The target is a bacterial NlpC/P60 domain-containing protein: MWGGNSAKGCDCSGFVQTVYKANGIQLPRDARQQALKGKQIIPADDFSNVEPGDLLFFGTGNRITHVGLSLGGYRFIHQDSEVRLSSFDEHDPDFSAYRKRTFKRIQRILK

The starting binder is a nanobody: EVQLVESGGGLVQAGGSLRLSCVASGITISSNVMAWYRQPPGNERDWVATIFGSNTFYADSVKGRFTVSRDNAKNTLYLQMNSLEPEDTATYYCWDLHPLIWGQGTLVTVSS

Folding the sequences together gives this model.
């Protein structure tokens, strides 16, 4: 229910913004600015230190273009034409090579 | 104060069913991202299912057997668990993204 899939832009960062706003945490509307908030988490090789609620950022080159909400480990949900589950684990049915290839950084907003 | 309180765990034979409840207080859960996680004895906590609005997502190991749902009038999250297997034995935790909070857990033991 987070905005449309219109040419007005991606609703991925709007999804994240709305979810965090009710926890008293103001996040910027734009994913590039969201990627600057909180504490950066350097994921372990198996992503064991990635916790539910962490934000995953994606992009091309030096540009952040997408954000998702971690479920812990390799799995995350994100608004991408619809809310969907994706994973970096090749053995998961929801594995996304594209999102794994374009992954850039993780930020932890919630303590 | 915000609390999540799970109930409905217990001992059940393989092939049986249980329904877990997670009653929320201090928040309205109708649009929240909420989830169930489980921790098998001696193992890490694993994701089970997530609900967000009308969207539901399941771990592959429970897909087709478990159903997550929400009753907004009762401010309660449910996990219907069918065709239970011994591998489903775990403490089950309710989780809410906003506010970020875990329930206390409810133990499910599936005997052969």
């Amino acid at each position: 229910m987070w905005g449309g899939n219109s040419a007005k832009g991606c609703d991925c960062s709007g999804f994240v913004q709305t979810v965090y706003k009710a926890n008293g945490i103001q996040l910027p509307r734009d994913a590039r600015q969201q990627a600057l908030k909180g504490k950066q988490i350097i994921p372990a090789d198996d992503f064991s230190n990635v916790e539910p609620g962490d934000l995953l950022f994606f992009g091309t080159g030096n540009r952040i273009t997408h954000v998702g909400l971690s479920l812990g480990g390799y799995r995350f949900i994100h608004q991408d034409s619809e809310v969907r589950l994706s994973s970096f684990d090749e053995h998961d049915p929801d594995f996304s090579a594209y999102r794994k290839r374009t992954f850039k950084r993780i930020q932890r907003i919630l303590k | 104060e915000v609390q999540l309180v799970e109930s409905g765990g217990g001992l059940v034979q393989a092939g049986g069913s249980l329904r877990l409840s997670c009653v929320a207080s201090g928040i309205t859960i109708s649009s929240n991202v909420m989830a169930w996680y489980r921790q098998p004895p001696g193992n890490e906590r694993d994701w089970v299912a997530t609900i967000f609005g009308s969207n539901t997502f399941y771990a592959d190991s429970v897909k087709g057997r478990f159903t997550v749902s929400r009753d907004n009038a009762k401010n309660t999250l449910y996990l219907q668990m069918n065709s239970l297997e011994p591998e489903d034995t775990a403490t089950y935790y309710c989780w809410d993204l906003h506010p970020l909070i875990w329930g206390q857990g409810t133990l499910v033991t599936v005997s052969s």

The site combines a target helix carrying V19, Y20 and N23, strands bearing L69, L71, I77 and V83, and loop residues such as P52 and L110. Numbering runs sequentially along each chain, without an antibody scheme. All structures and binding effects here are computed, and none has been tested experimentally. Each trial alters the incumbent, the best design so far.

What do the binder swaps T50I, N55Y and H98S do together?

Result: The variant ranks lower than the start. Binder T50 originally rests on target L71, and CDR3's H98 hydrogen-bonds to the target N23 backbone. With no reliable pose for the variant, the cause is unclear.

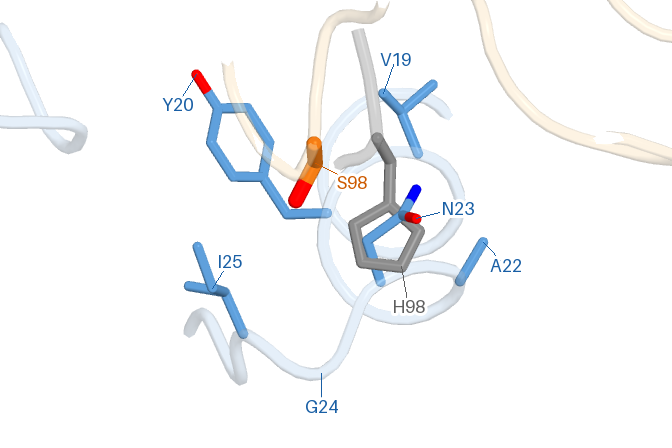
H98S near target A22 and N23, with the old side chain gray, the new one orange and target residues blue. In every panel, a dashed line is a polar contact in that particular model; the text counts only contacts that most of the models share.

How do V33P, T50H and F57I fare?

Result: Predicted affinity falls sharply, and the placement is uncertain. The swaps remove the CDR2 ring lying across target I77, V83, R84 and L85 and put proline in CDR1; either could hurt.

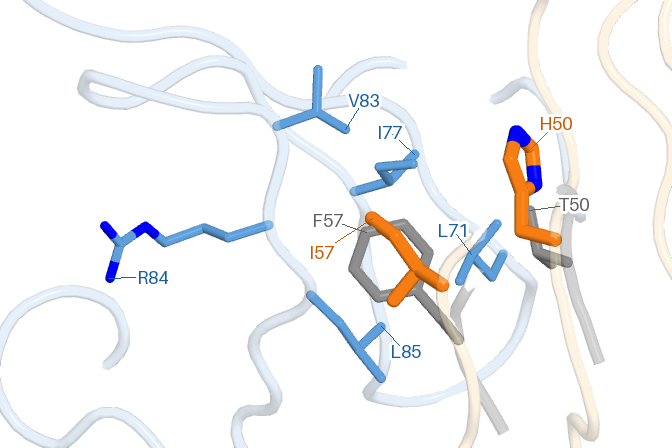
F57I and T50H near target L71, I77 and V83.

What about Y58P, W95H and L97T?

Result: This set ranks far lower, without a dependable pose. Binder W95 covers target P52, and binder L97 meets target V19 and L69. Smaller, more polar replacements may suit those nonpolar surfaces poorly.

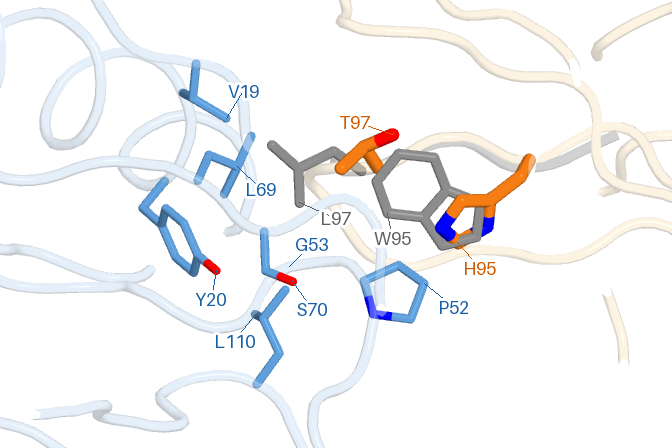
L97T and W95H, overlaid on the earlier pose, near target V19, P52 and L69.

What happens with F57L alone?

Result: It is predicted to weaken binding. Leucine keeps none of the ring's steady contacts with the target strands, and binder T50 loses target L71. The broad phenylalanine face seems to matter beyond simple hydrophobicity.

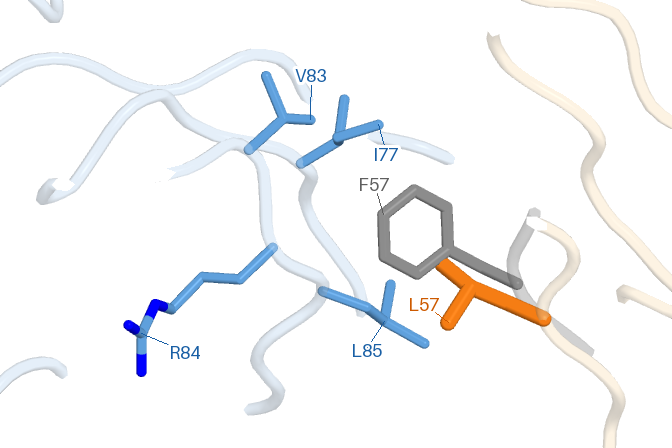
F57L beside target I77, V83, R84 and L85.

And H98S alone?

Result: Predicted affinity rises sharply, making this the incumbent. Serine gives up histidine's packing on target A22 and N23, but hydrogen-bonds to the target Y20 backbone and, through its own backbone, to N23. Binder P99 also gains contact with N23, suggesting a better-seated loop. The first trial's loss therefore probably involves T50I or N55Y.

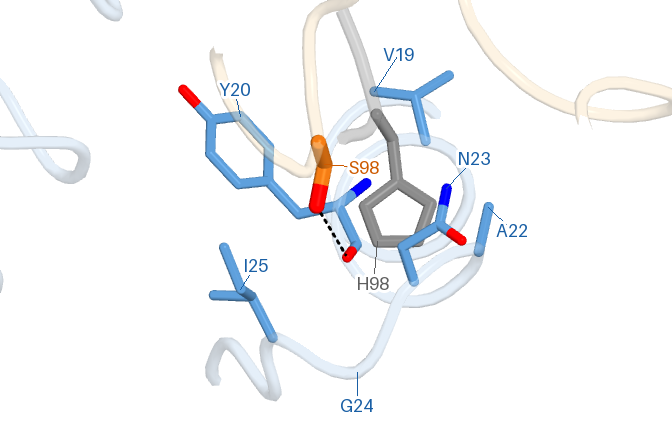
H98S beside target Y20, A22 and N23.

What follows from V33L, F52H and L100N?

Result: The trio is expected to enhance affinity and is carried forward. Binder L33 keeps valine's contacts with target V19 and L69, while binder H52 retains V19 but loses target F15. Binder N100 still touches target L110 and trades packing on K111 for a hydrogen bond to its backbone. Binder T50 loosens from target L71. No single swap can be credited.

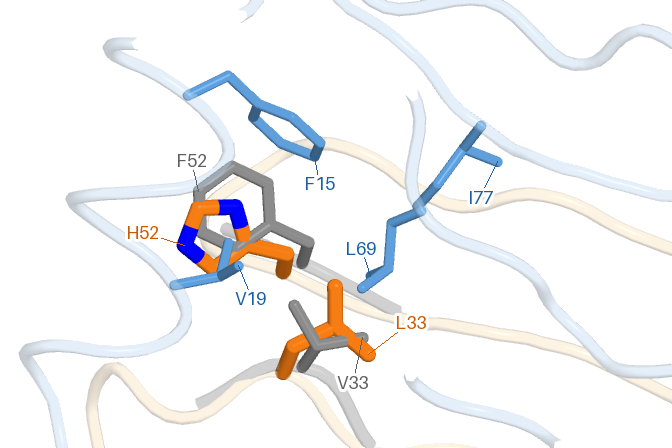
V33L and F52H near target F15, V19 and L69.

How do T50R, L97I and P99A compare?

Result: They rank far below the incumbent, and no pose is trustworthy. Binder L97 and P99 had rested on the target helix, at V19, Y20 and N23. Reshaping that loop could be costly, as could a charge near target L71.

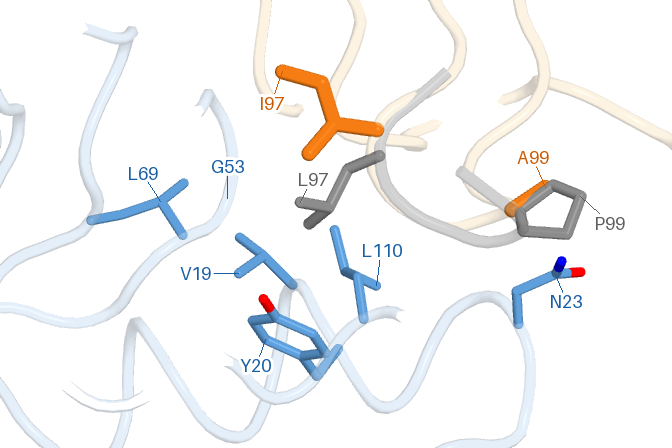
L97I and P99A, overlaid on the earlier pose, near target V19, Y20 and N23.

What does L33E do?

Result: It is predicted to weaken binding greatly. The model cannot place this variant with confidence, but leucine's partners, target V19 and L69, offer nothing to offset a buried carboxylate.

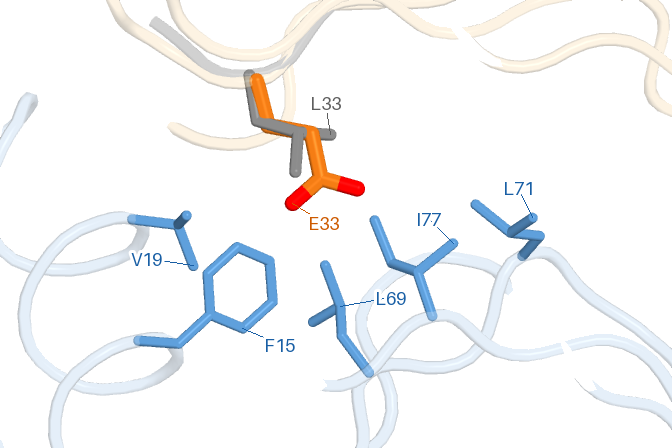
L33E, overlaid on the earlier pose, near target V19 and L69.

What comes of L33A, N55T and L97S?

Result: Predicted affinity falls steeply. Binder A33 and S97 only graze the patch around target V19 and L69, binder T55 loses a marginal contact with target V83, and binder H52 leaves V19. A new hydrogen bond from binder S98 to the V19 backbone apparently cannot replace the lost packing.

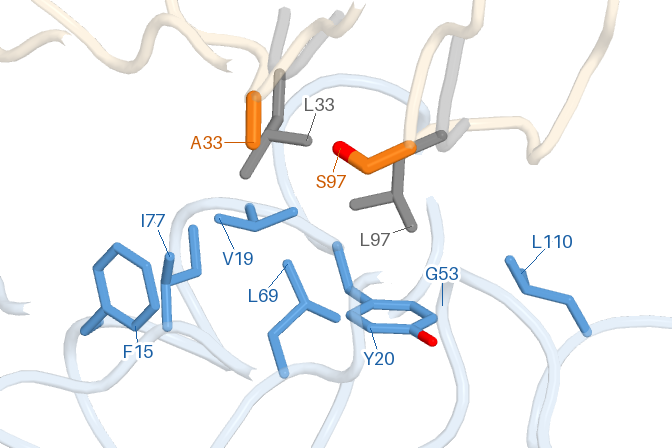
L97S and L33A near target V19, Y20 and L69.

How does S98L fare?

Result: It ranks much lower. Leucine touches target Y20, N23, I25 and L110, and binder N32 gains a hydrogen bond to N23. However, position 98 loses its own backbone bond to N23, which may matter more than the added packing.

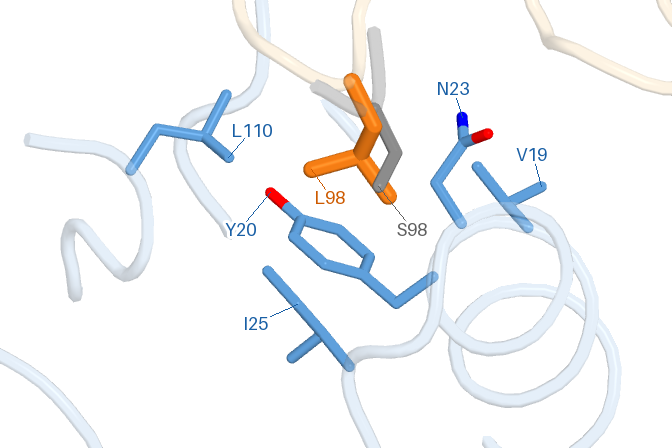
S98L among target Y20, N23, I25 and L110.

And S98V?

Result: Predicted affinity is essentially unchanged, so serine stays. Valine adds packing on target Y20 and I25 while preserving the backbone bond to target N23, supporting the idea that this bond matters.

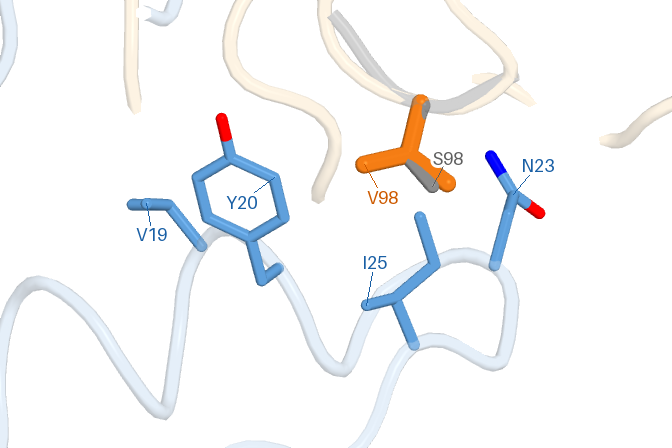
S98V beside target Y20, N23 and I25.

What about T50L, N55S and P99F?

Result: These swaps are expected to reduce affinity. Binder L50, like threonine, only brushes target L71 and I77, while binder S55 and F99 make no lasting contact. Proline's packing on target N23 disappears, and binder L33 and F57 lose target L69 and R84, respectively.

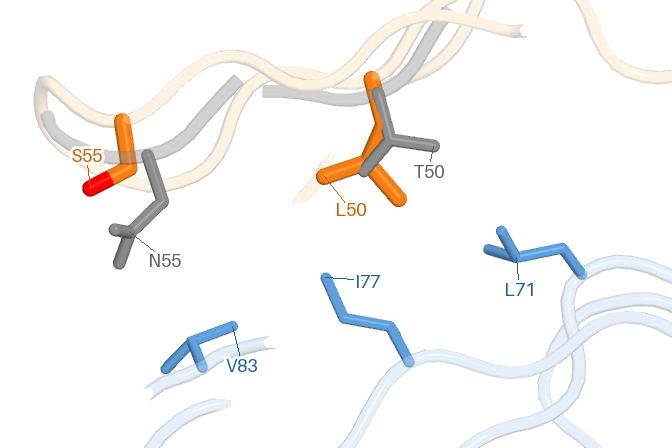
T50L and N55S near target L71, I77 and V83.

What does T50V change?

Result: It ranks about level with the incumbent and is not kept. Replacing threonine's hydroxyl with a methyl firms up contact with target L71, apparently to little benefit.

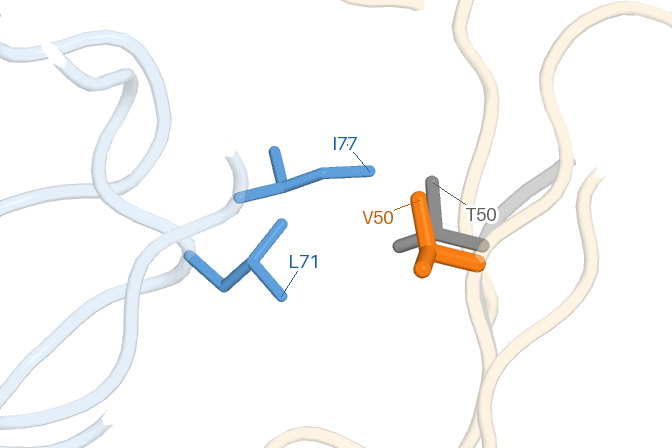
T50V beside target L71 and I77.

How do L33F, L97A and S98I perform?

Result: The combination ranks far lower. Binder F33 reaches further, adding target F15, L71 and I77. But binder A97 abandons target V19 and Y20, and binder I98, though it touches both, lacks the backbone bond to target N23. The CDR3 losses may outweigh the extra packing.

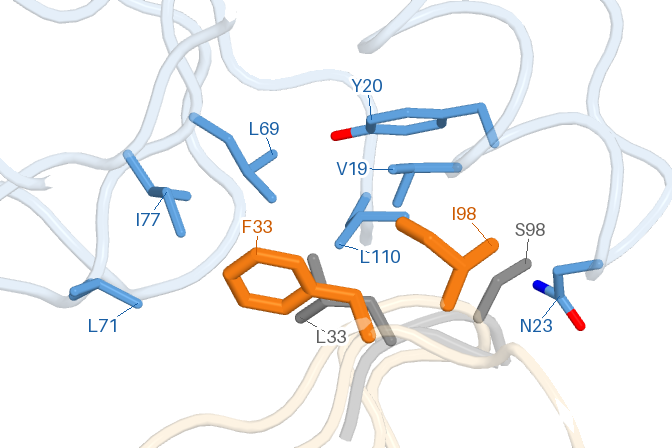
S98I and L33F near target V19, N23 and L69.

What happens with H52A, F57Y and S98F?

Result: They are predicted to weaken binding substantially. Binder A52 loses target V19, Y57 loses target R84, and F98 packs against target N23, I25 and L110 without the backbone bond. Binder N32 and L97 gain N23, but L33 and W47 lose target L69 and R75, leaving several possible causes.

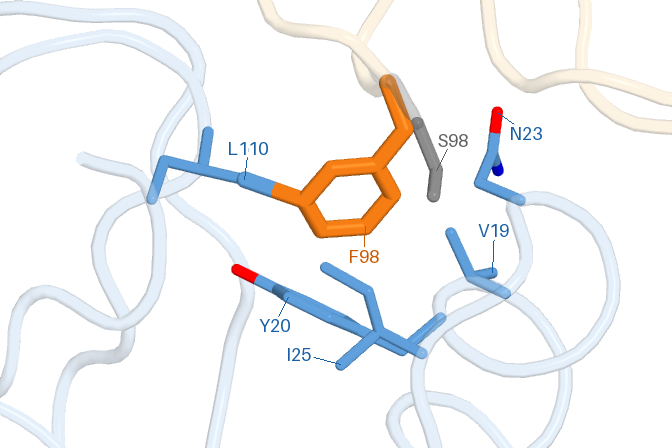
S98F near target N23, I25 and L110.

What do L33Y, Y58L and S98R bring?

Result: Predicted affinity rises, and this becomes the incumbent. Binder Y33 keeps target V19 and L69 and adds a backbone hydrogen bond to target N23. Binder R98 preserves its own backbone bond to N23, lies against target I25 and hydrogen-bonds to the target G24 backbone. Binder L58, like tyrosine, only skims target L85.

Elsewhere, binder N32 and D96 engage target N23 and binder H52 gains target T18, while binder F57 and W95 lose target R84 and G53. The richer network around N23 plausibly helps, though no swap is isolated.

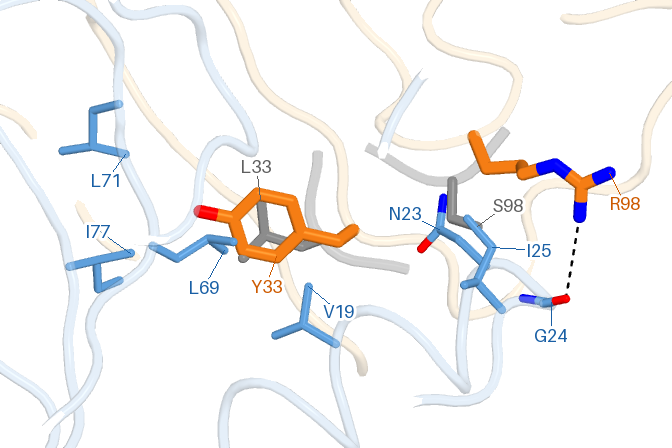
L33Y and S98R near target V19, N23, G24 and L69.

The best design carries V33Y, F52H, Y58L, H98R and L100N, ranks far above the start and has a confidently modelled interface: EVQLVESGGGLVQAGGSLRLSCVASGITISSNYMAWYRQPPGNERDWVATIHGSNTFLADSVKGRFTVSRDNAKNTLYLQMNSLEPEDTATYYCWDLRPNIWGQGTLVTVSS

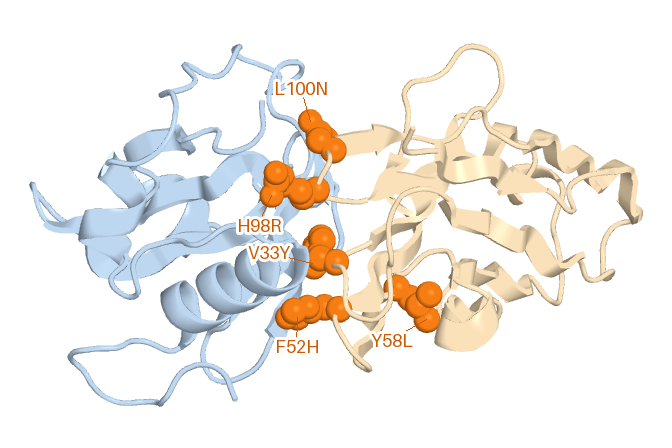
The final complex, with the target pale blue, the binder pale orange and side chains that differ from the start as orange spheres.

The predictions favor a binder that combines hydrogen bonds around target N23 with nonpolar packing nearby. Binder position 98 does best when its backbone bonds to N23, as with serine, valine or arginine. Size alone is a poor guide there, and leucine, which loses the bond, is best avoided.

On the patch around target V19, Y20 and L69, the favored designs have leucine or tyrosine at binder position 33 and leucine at 97. Glutamate at 33 is strongly disfavored, and shrinking 97 appears only in losing combinations. Binder F57 is preferred over leucine against target I77 and V83, while position 50 accepts threonine or valine.

Binder Y37, W95 and W102 cover target P52, and binder W47 covers target L71, R75 and L85. These aromatics persist from the start and look worth keeping, although none is tested alone.